# Designing a minibinder for a bacterial GIY-YIG protein

A tyrosine on a β-strand marks the binding site of this target, a bacterial GIY-YIG domain-containing protein. The starting design, a 70-residue minibinder, lays its first helix against that tyrosine and pairs its second strand with the target's strand.

Target sequence: MQYVYLIKSQISNTKYIGCTSDLRKRMEEHSIGKVESTKNYRPAKLIGYEAFLLKSDAQRREKFLKTTEGRRLLKQQYRDILNK

Starting binder sequence: MNLDAPVHTAEEVVEAAIAAAEHFLRTGKLDAIDRFKARVESWERRFGISVGMEPFPEEGTVRFFFLLDQ

All structures and changes in binding described here come from computation, not experiment. Each mutant is compared with the template, the best design up to that point. Mutated positions always belong to the binder.

## I to F at position 18

What happens when phenylalanine replaces isoleucine in the first helix?

Result: Predicted affinity decreases, and the template stays. Binder I18 rests against target L23 and Y49, with a backbone hydrogen bond to Y49. The mutant cannot be placed reliably on the target, so a poor fit of the rigid ring is only a possible explanation.

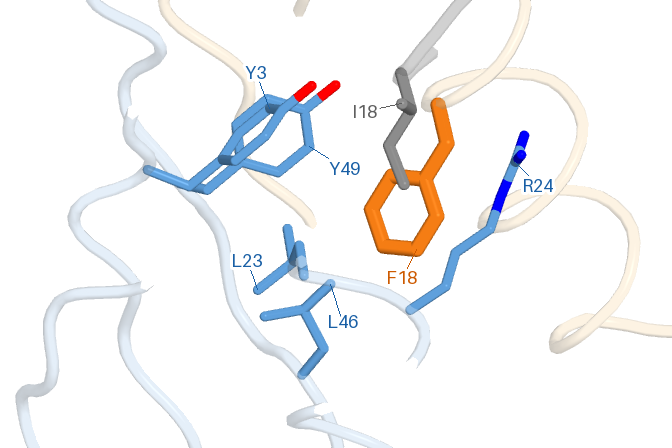
I to F at position 18, with the old side chain gray, the new one orange, and target residues including L23 and Y49 blue. Throughout, dashed lines are the polar contacts of just the one model drawn; only those that persist from model to model count as bonds in the text.

## F to V at position 66

How does valine compare with phenylalanine in the second strand?

Result: Predicted binding is far stronger, and this mutant becomes the template. V66 keeps the backbone pairing and packing with target I47 but gives up target L46. Binder E15 gains a salt bridge to target R24, and binder T61 a hydrogen bond to target E50. The smaller, strand-favoring valine may let the binder settle better.

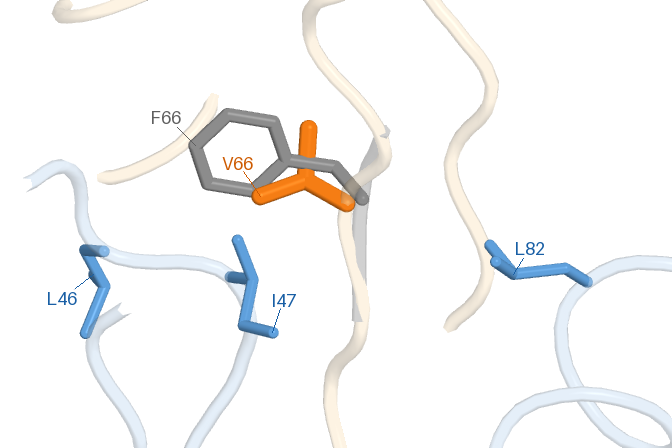
F to V at position 66, with target L46, I47 and L82.

## M to Q at position 1, V to I at position 51, L to Y at position 68

What do two loop mutations and one in the first strand do together?

Result: Predicted affinity increases, so all three are carried forward. Binder position 1 still has no lasting contact, position 51 still grazes target L82, and position 68 still lies against target K45. Binder E59 is no longer near the like-charged target E50, which may help, although binder T61 also loses its hold on E50. No single mutation can be credited.

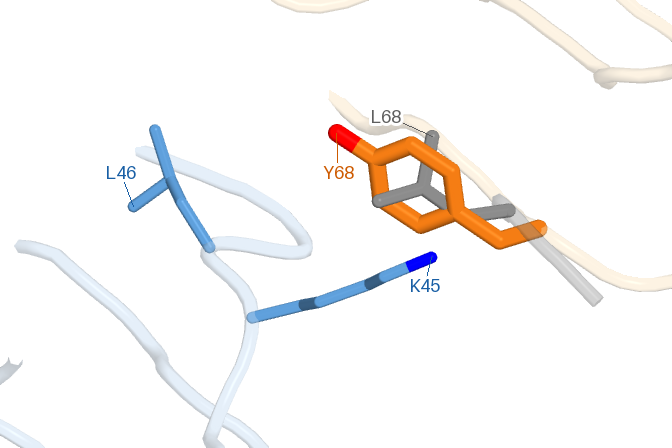
L to Y at position 68, with target K45 and L46.

## F to W at position 64

What is the effect of a larger aromatic ring midway along the second strand?

Result: Predicted affinity decreases sharply, and the template keeps F64. That residue pairs with the backbone of target Y49 and also packs against it. The mutant yields no trustworthy model of the complex; perhaps tryptophan is too bulky for the strands to meet.

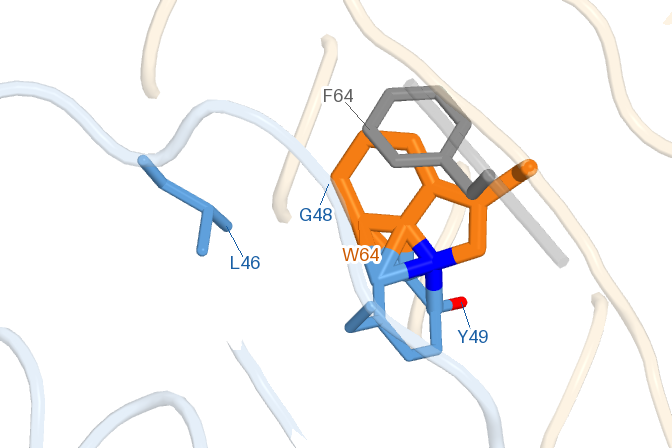
F to W at position 64, with target L46, G48 and Y49.

## Y to Q at position 68

What follows when this loop tyrosine becomes glutamine?

Result: Predicted binding is essentially unchanged, and Y68 stays. Tyrosine lies against target K45, whereas glutamine only brushes it, and binder L67 gains contact with target I47. The ring appears dispensable here.

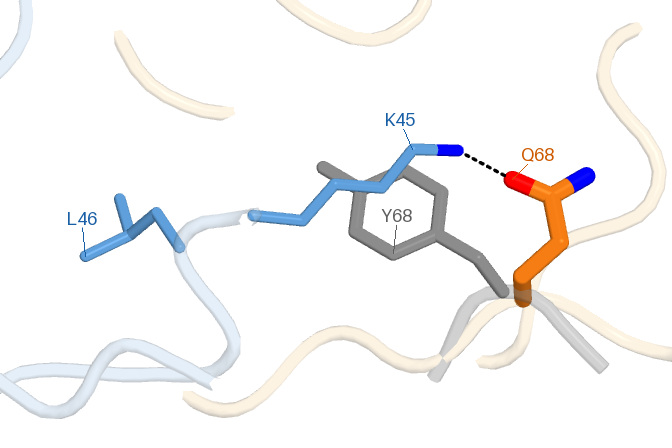
Y to Q at position 68, with target K45 and L46.

## I to W at position 18

How does tryptophan fare in place of the helix isoleucine?

Result: Predicted binding is weaker, so I18 remains. W18 preserves the contacts with target L23 and Y49 but trades target Y3 for R24. Binder V14 leaves target L46, while target E50 gains both a hydrogen bond from binder T61 and a like-charged neighbor in binder E59. Both aromatic replacements lower predicted affinity, suggesting that a ring here displaces the helix.

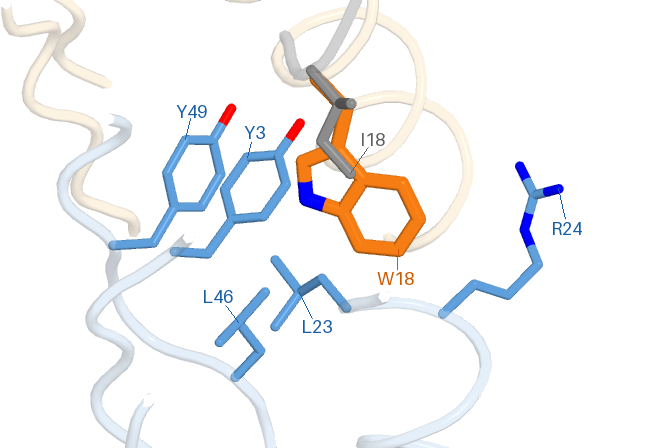
I to W at position 18, with target Y3, L23, R24, L46 and Y49.

## L to V at position 25

What does shortening this first-helix leucine do?

Result: Predicted binding is much weaker, and the mutant is set aside. L25 reaches target M1, A51, F52 and L53, while valine misses F52. Binder V14 also loses target L46, and binder E54 and R63 lose target I81. Valine's shorter reach and lower helix preference may loosen the wider interface.

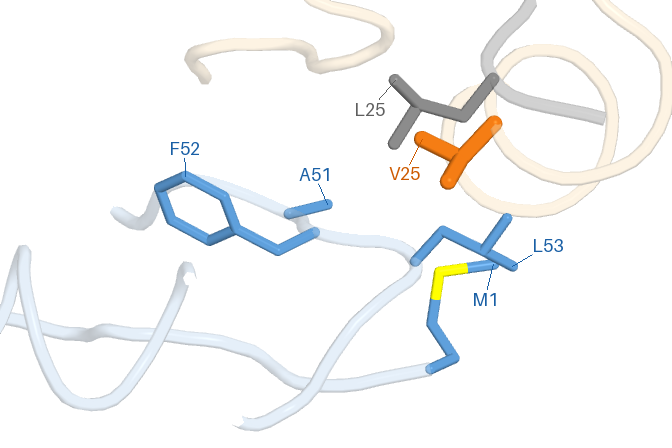
L to V at position 25, with target M1, A51, F52 and L53.

## A to T at position 21

How does threonine compare with alanine in the first helix?

Result: Predicted affinity increases, and T21 joins the template. Alanine only skims target Y49 and A51, but threonine packs against Y49 and hydrogen-bonds to it, plausibly filling underused space. Target R24 gains contact with binder I18 and a salt bridge with binder E22. These gains seem to outweigh the packing that binder I18, L25 and E54 lose with target Y3, F52 and I81, respectively.

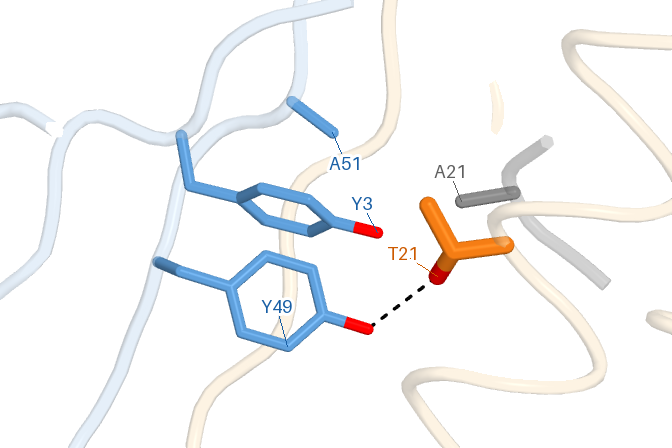
A to T at position 21, with target Y3, Y49 and A51.

## A to L at position 17, E to F at position 22, F to G at position 64

What happens when two helix residues grow and a strand residue loses its side chain?

Result: There is a large decrease in predicted affinity, and none of the three is kept. L17 presses against target Y49 but lacks alanine's backbone hydrogen bond. F22 still touches target M1 but cannot form the salt bridge to target R24. G64 retains only the backbone pairing with Y49. Binder V66 loses packing with target I47, though binder G60 pairs with target L53. Glycine may leave a cavity and a floppier strand, but its effect is not isolated.

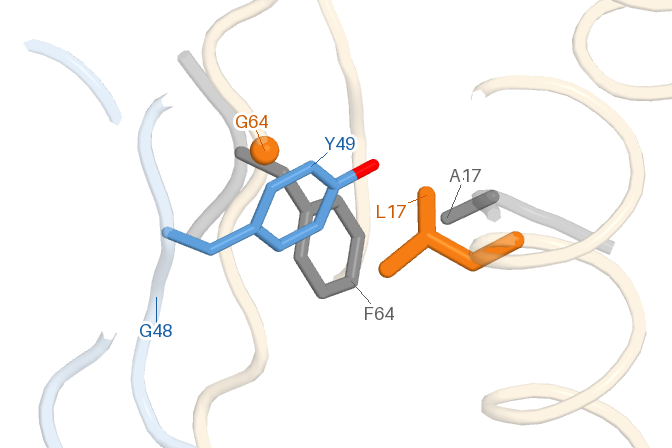
F to G at position 64 and A to L at position 17, with target G48 and Y49.

## L to N at position 67

What does a polar amide do in place of this second-strand leucine?

Result: Predicted binding is stronger, making this the new template. The side chain's contact moves from target L82 to Y78. Binder F65 gains packing with target G48, L74 and Q77, while binder R63 leaves Q77. A compact polar residue may let this end of the strand sit more comfortably.

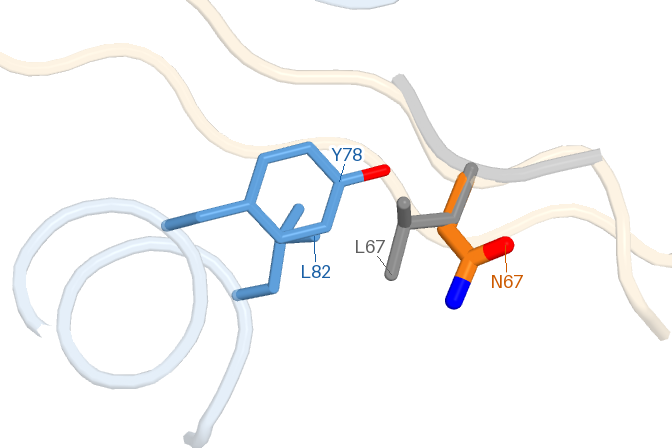
L to N at position 67, with target Y78 and L82.

## R to Q at position 63

What comes of removing this positive charge from the second strand?

Result: Predicted affinity holds steady, and R63 stays. Arginine forms a salt bridge with target E50 but sits near the positive target R61. Glutamine hydrogen-bonds to E50 instead and still contacts target I81. The lost attraction and the relieved repulsion may roughly cancel.

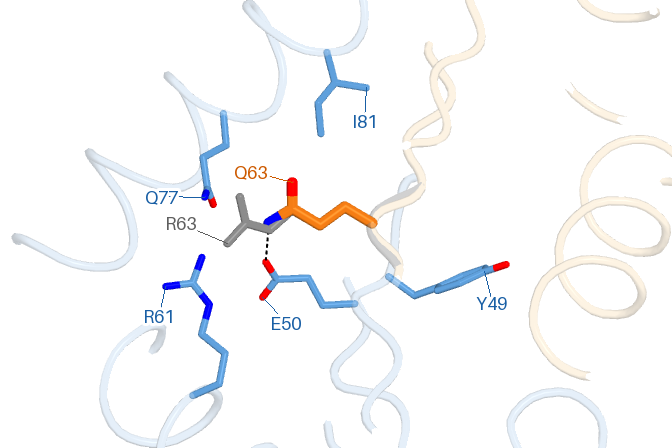
R to Q at position 63, with target residues including E50, R61 and I81.

## M to K at position 53

How does lysine compare with methionine in the first strand?

Result: Predicted affinity decreases greatly, so M53 is retained. Methionine makes only glancing contact with target Y49 and I81, and the mutant has no dependable bound arrangement. Such light contacts do not explain the loss; a charge here may disturb the binder's own hydrophobic core.

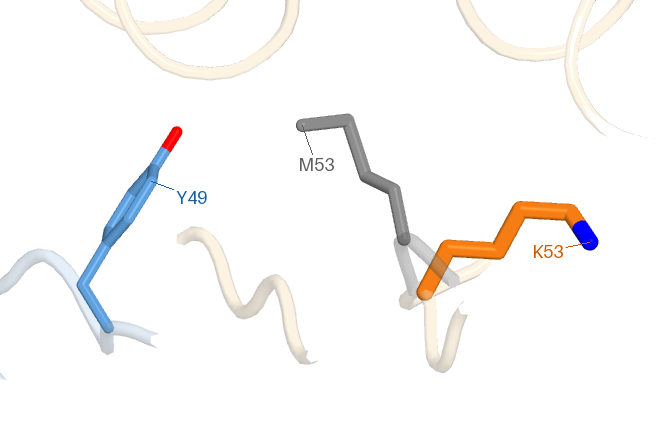
M to K at position 53, with target Y49.

## F to D at position 65

What happens when aspartate replaces this second-strand phenylalanine?

Result: Predicted binding is about the same, and the template keeps F65. The ring touches target G48, L74, Q77, Y78, I81 and L82, whereas aspartate reaches only Y78. Some other contacts also lapse, but binder G60 pairs with the backbone of target L53 and binder N67 meets target I81. The contacts do not readily explain why so much packing can be spared.

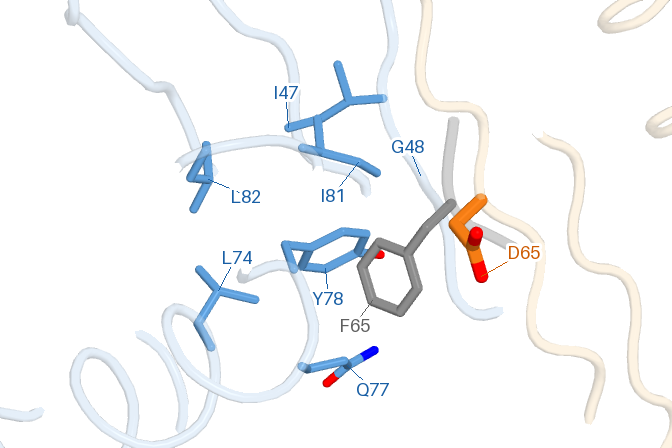
F to D at position 65, with target residues including L74, Q77, Y78, I81 and L82.

## H to K at position 8

What is the effect of lysine in the loop before the first helix?

Result: Predicted affinity is effectively unchanged, and H8 stays. Neither residue makes lasting contact with the target, which probably explains the indifference.

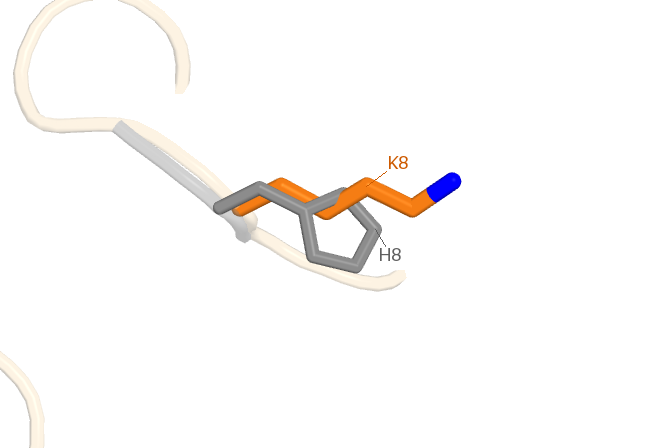
H to K at position 8, with no target residue near enough to be drawn.

## I to V at position 51

What does returning this first-strand residue to valine do?

Result: Predicted binding stays level, so I51 remains. Isoleucine's backbone hydrogen bond to target K84 gives way to a faint contact with target L82. The extra methyl group seems to matter little in this template.

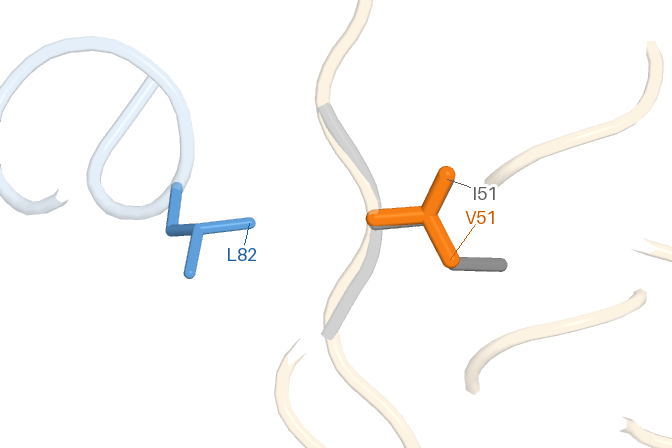
I to V at position 51, with target L82.

## T to L at position 61

How does leucine compare with threonine early in the second strand?

Result: Predicted affinity increases, and L61 enters the template. Threonine touches target F52, while leucine spans both F52 and E50. Binder G60 gains backbone pairing with target L53, and binder E54 meets target I81. The longer nonpolar side chain may cover the target's strand more fully and steady the extended pairing.

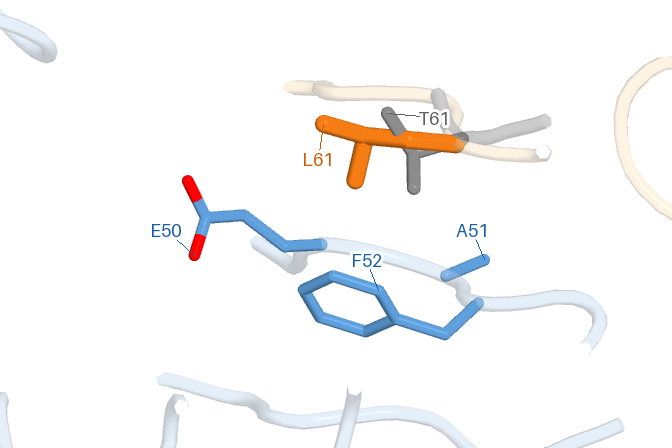
T to L at position 61, with target E50, A51 and F52.

## N to Y at position 67

What follows when the strand asparagine becomes tyrosine?

Result: Predicted binding is weaker, and N67 is kept. In this template, asparagine lightly touches target Y78 and L82. Tyrosine leans on L82, while binder E54 and R63 lose target I81 and binder F65 loses target G48. Leucine also leans on L82 and trails asparagine, so bulk here may hold the strand away.

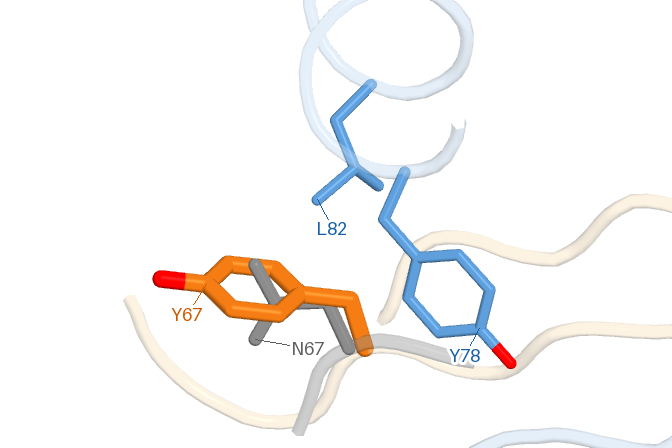
N to Y at position 67, with target Y78 and L82.

## E to F at position 22, L to F at position 25, Y to E at position 68

What do two helix phenylalanines and a loop glutamate do together?

Result: Predicted affinity decreases, leaving the template as it is. F22 keeps contact with target M1 but loses the salt bridge to target R24. F25 adds contacts with target F52 and L53, and E68 forms a salt bridge with target K45 but leaves target I47. Target Y49 loses packing with binder I18 and gains it with binder A17. The rings may shift the helix, but no one mutation can be blamed.

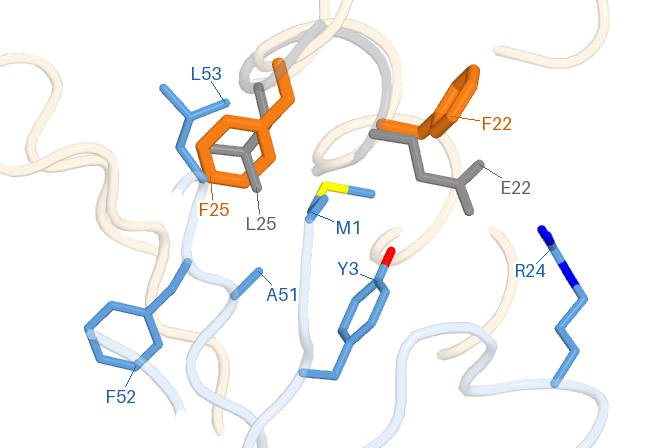
L to F at position 25 and E to F at position 22, with target residues including M1, R24, F52 and L53.

## The resulting design

The best design overall is the template formed by T to L at position 61, and its predicted binding is far stronger than the starting design's. It also carries Q1, T21, I51, V66, N67 and Y68, and its interface is modelled with confidence.

Final binder sequence: QNLDAPVHTAEEVVEAAIAATEHFLRTGKLDAIDRFKARVESWERRFGISIGMEPFPEEGLVRFFVNYDQ

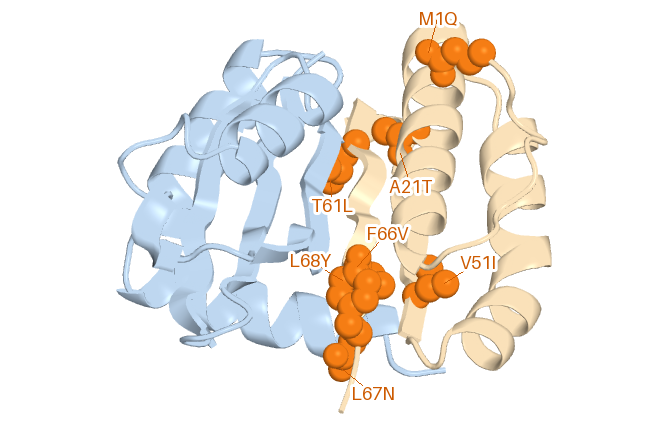
The whole final complex, with the target pale blue, the binder pale orange, and side chains that differ from the start as orange spheres.

## What this target wants from a binder

The predictions favor a strand whose backbone, at binder positions 60, 62, 64 and 66, pairs with target L53, A51, Y49 and I47. Along it, they favor leucine at 61 over target E50 and F52, phenylalanine at 64 against Y49, a compact valine at 66 and a small polar asparagine at 67.

On the binder's first helix, they favor isoleucine at 18 against target L23 and Y49, threonine at 21 to hydrogen-bond with Y49, and leucine at 25 beside target M1 and A51. Glutamates at 15 and 22 form modelled salt bridges with target R24, though neither is tested alone. Binder positions 8, 51, 63, 65 and 68 tolerate the single substitutions tried.

The predictions argue against aromatic rings at binder position 18, valine at 25, lysine at 53, tryptophan at 64 and bulky residues at 66 or 67. Glycine at 64 and phenylalanine at 22 are also suspect, but appear only alongside other mutations. Overall, the predictions favor side chains sized to let the strands pair and the helix rest against target Y49.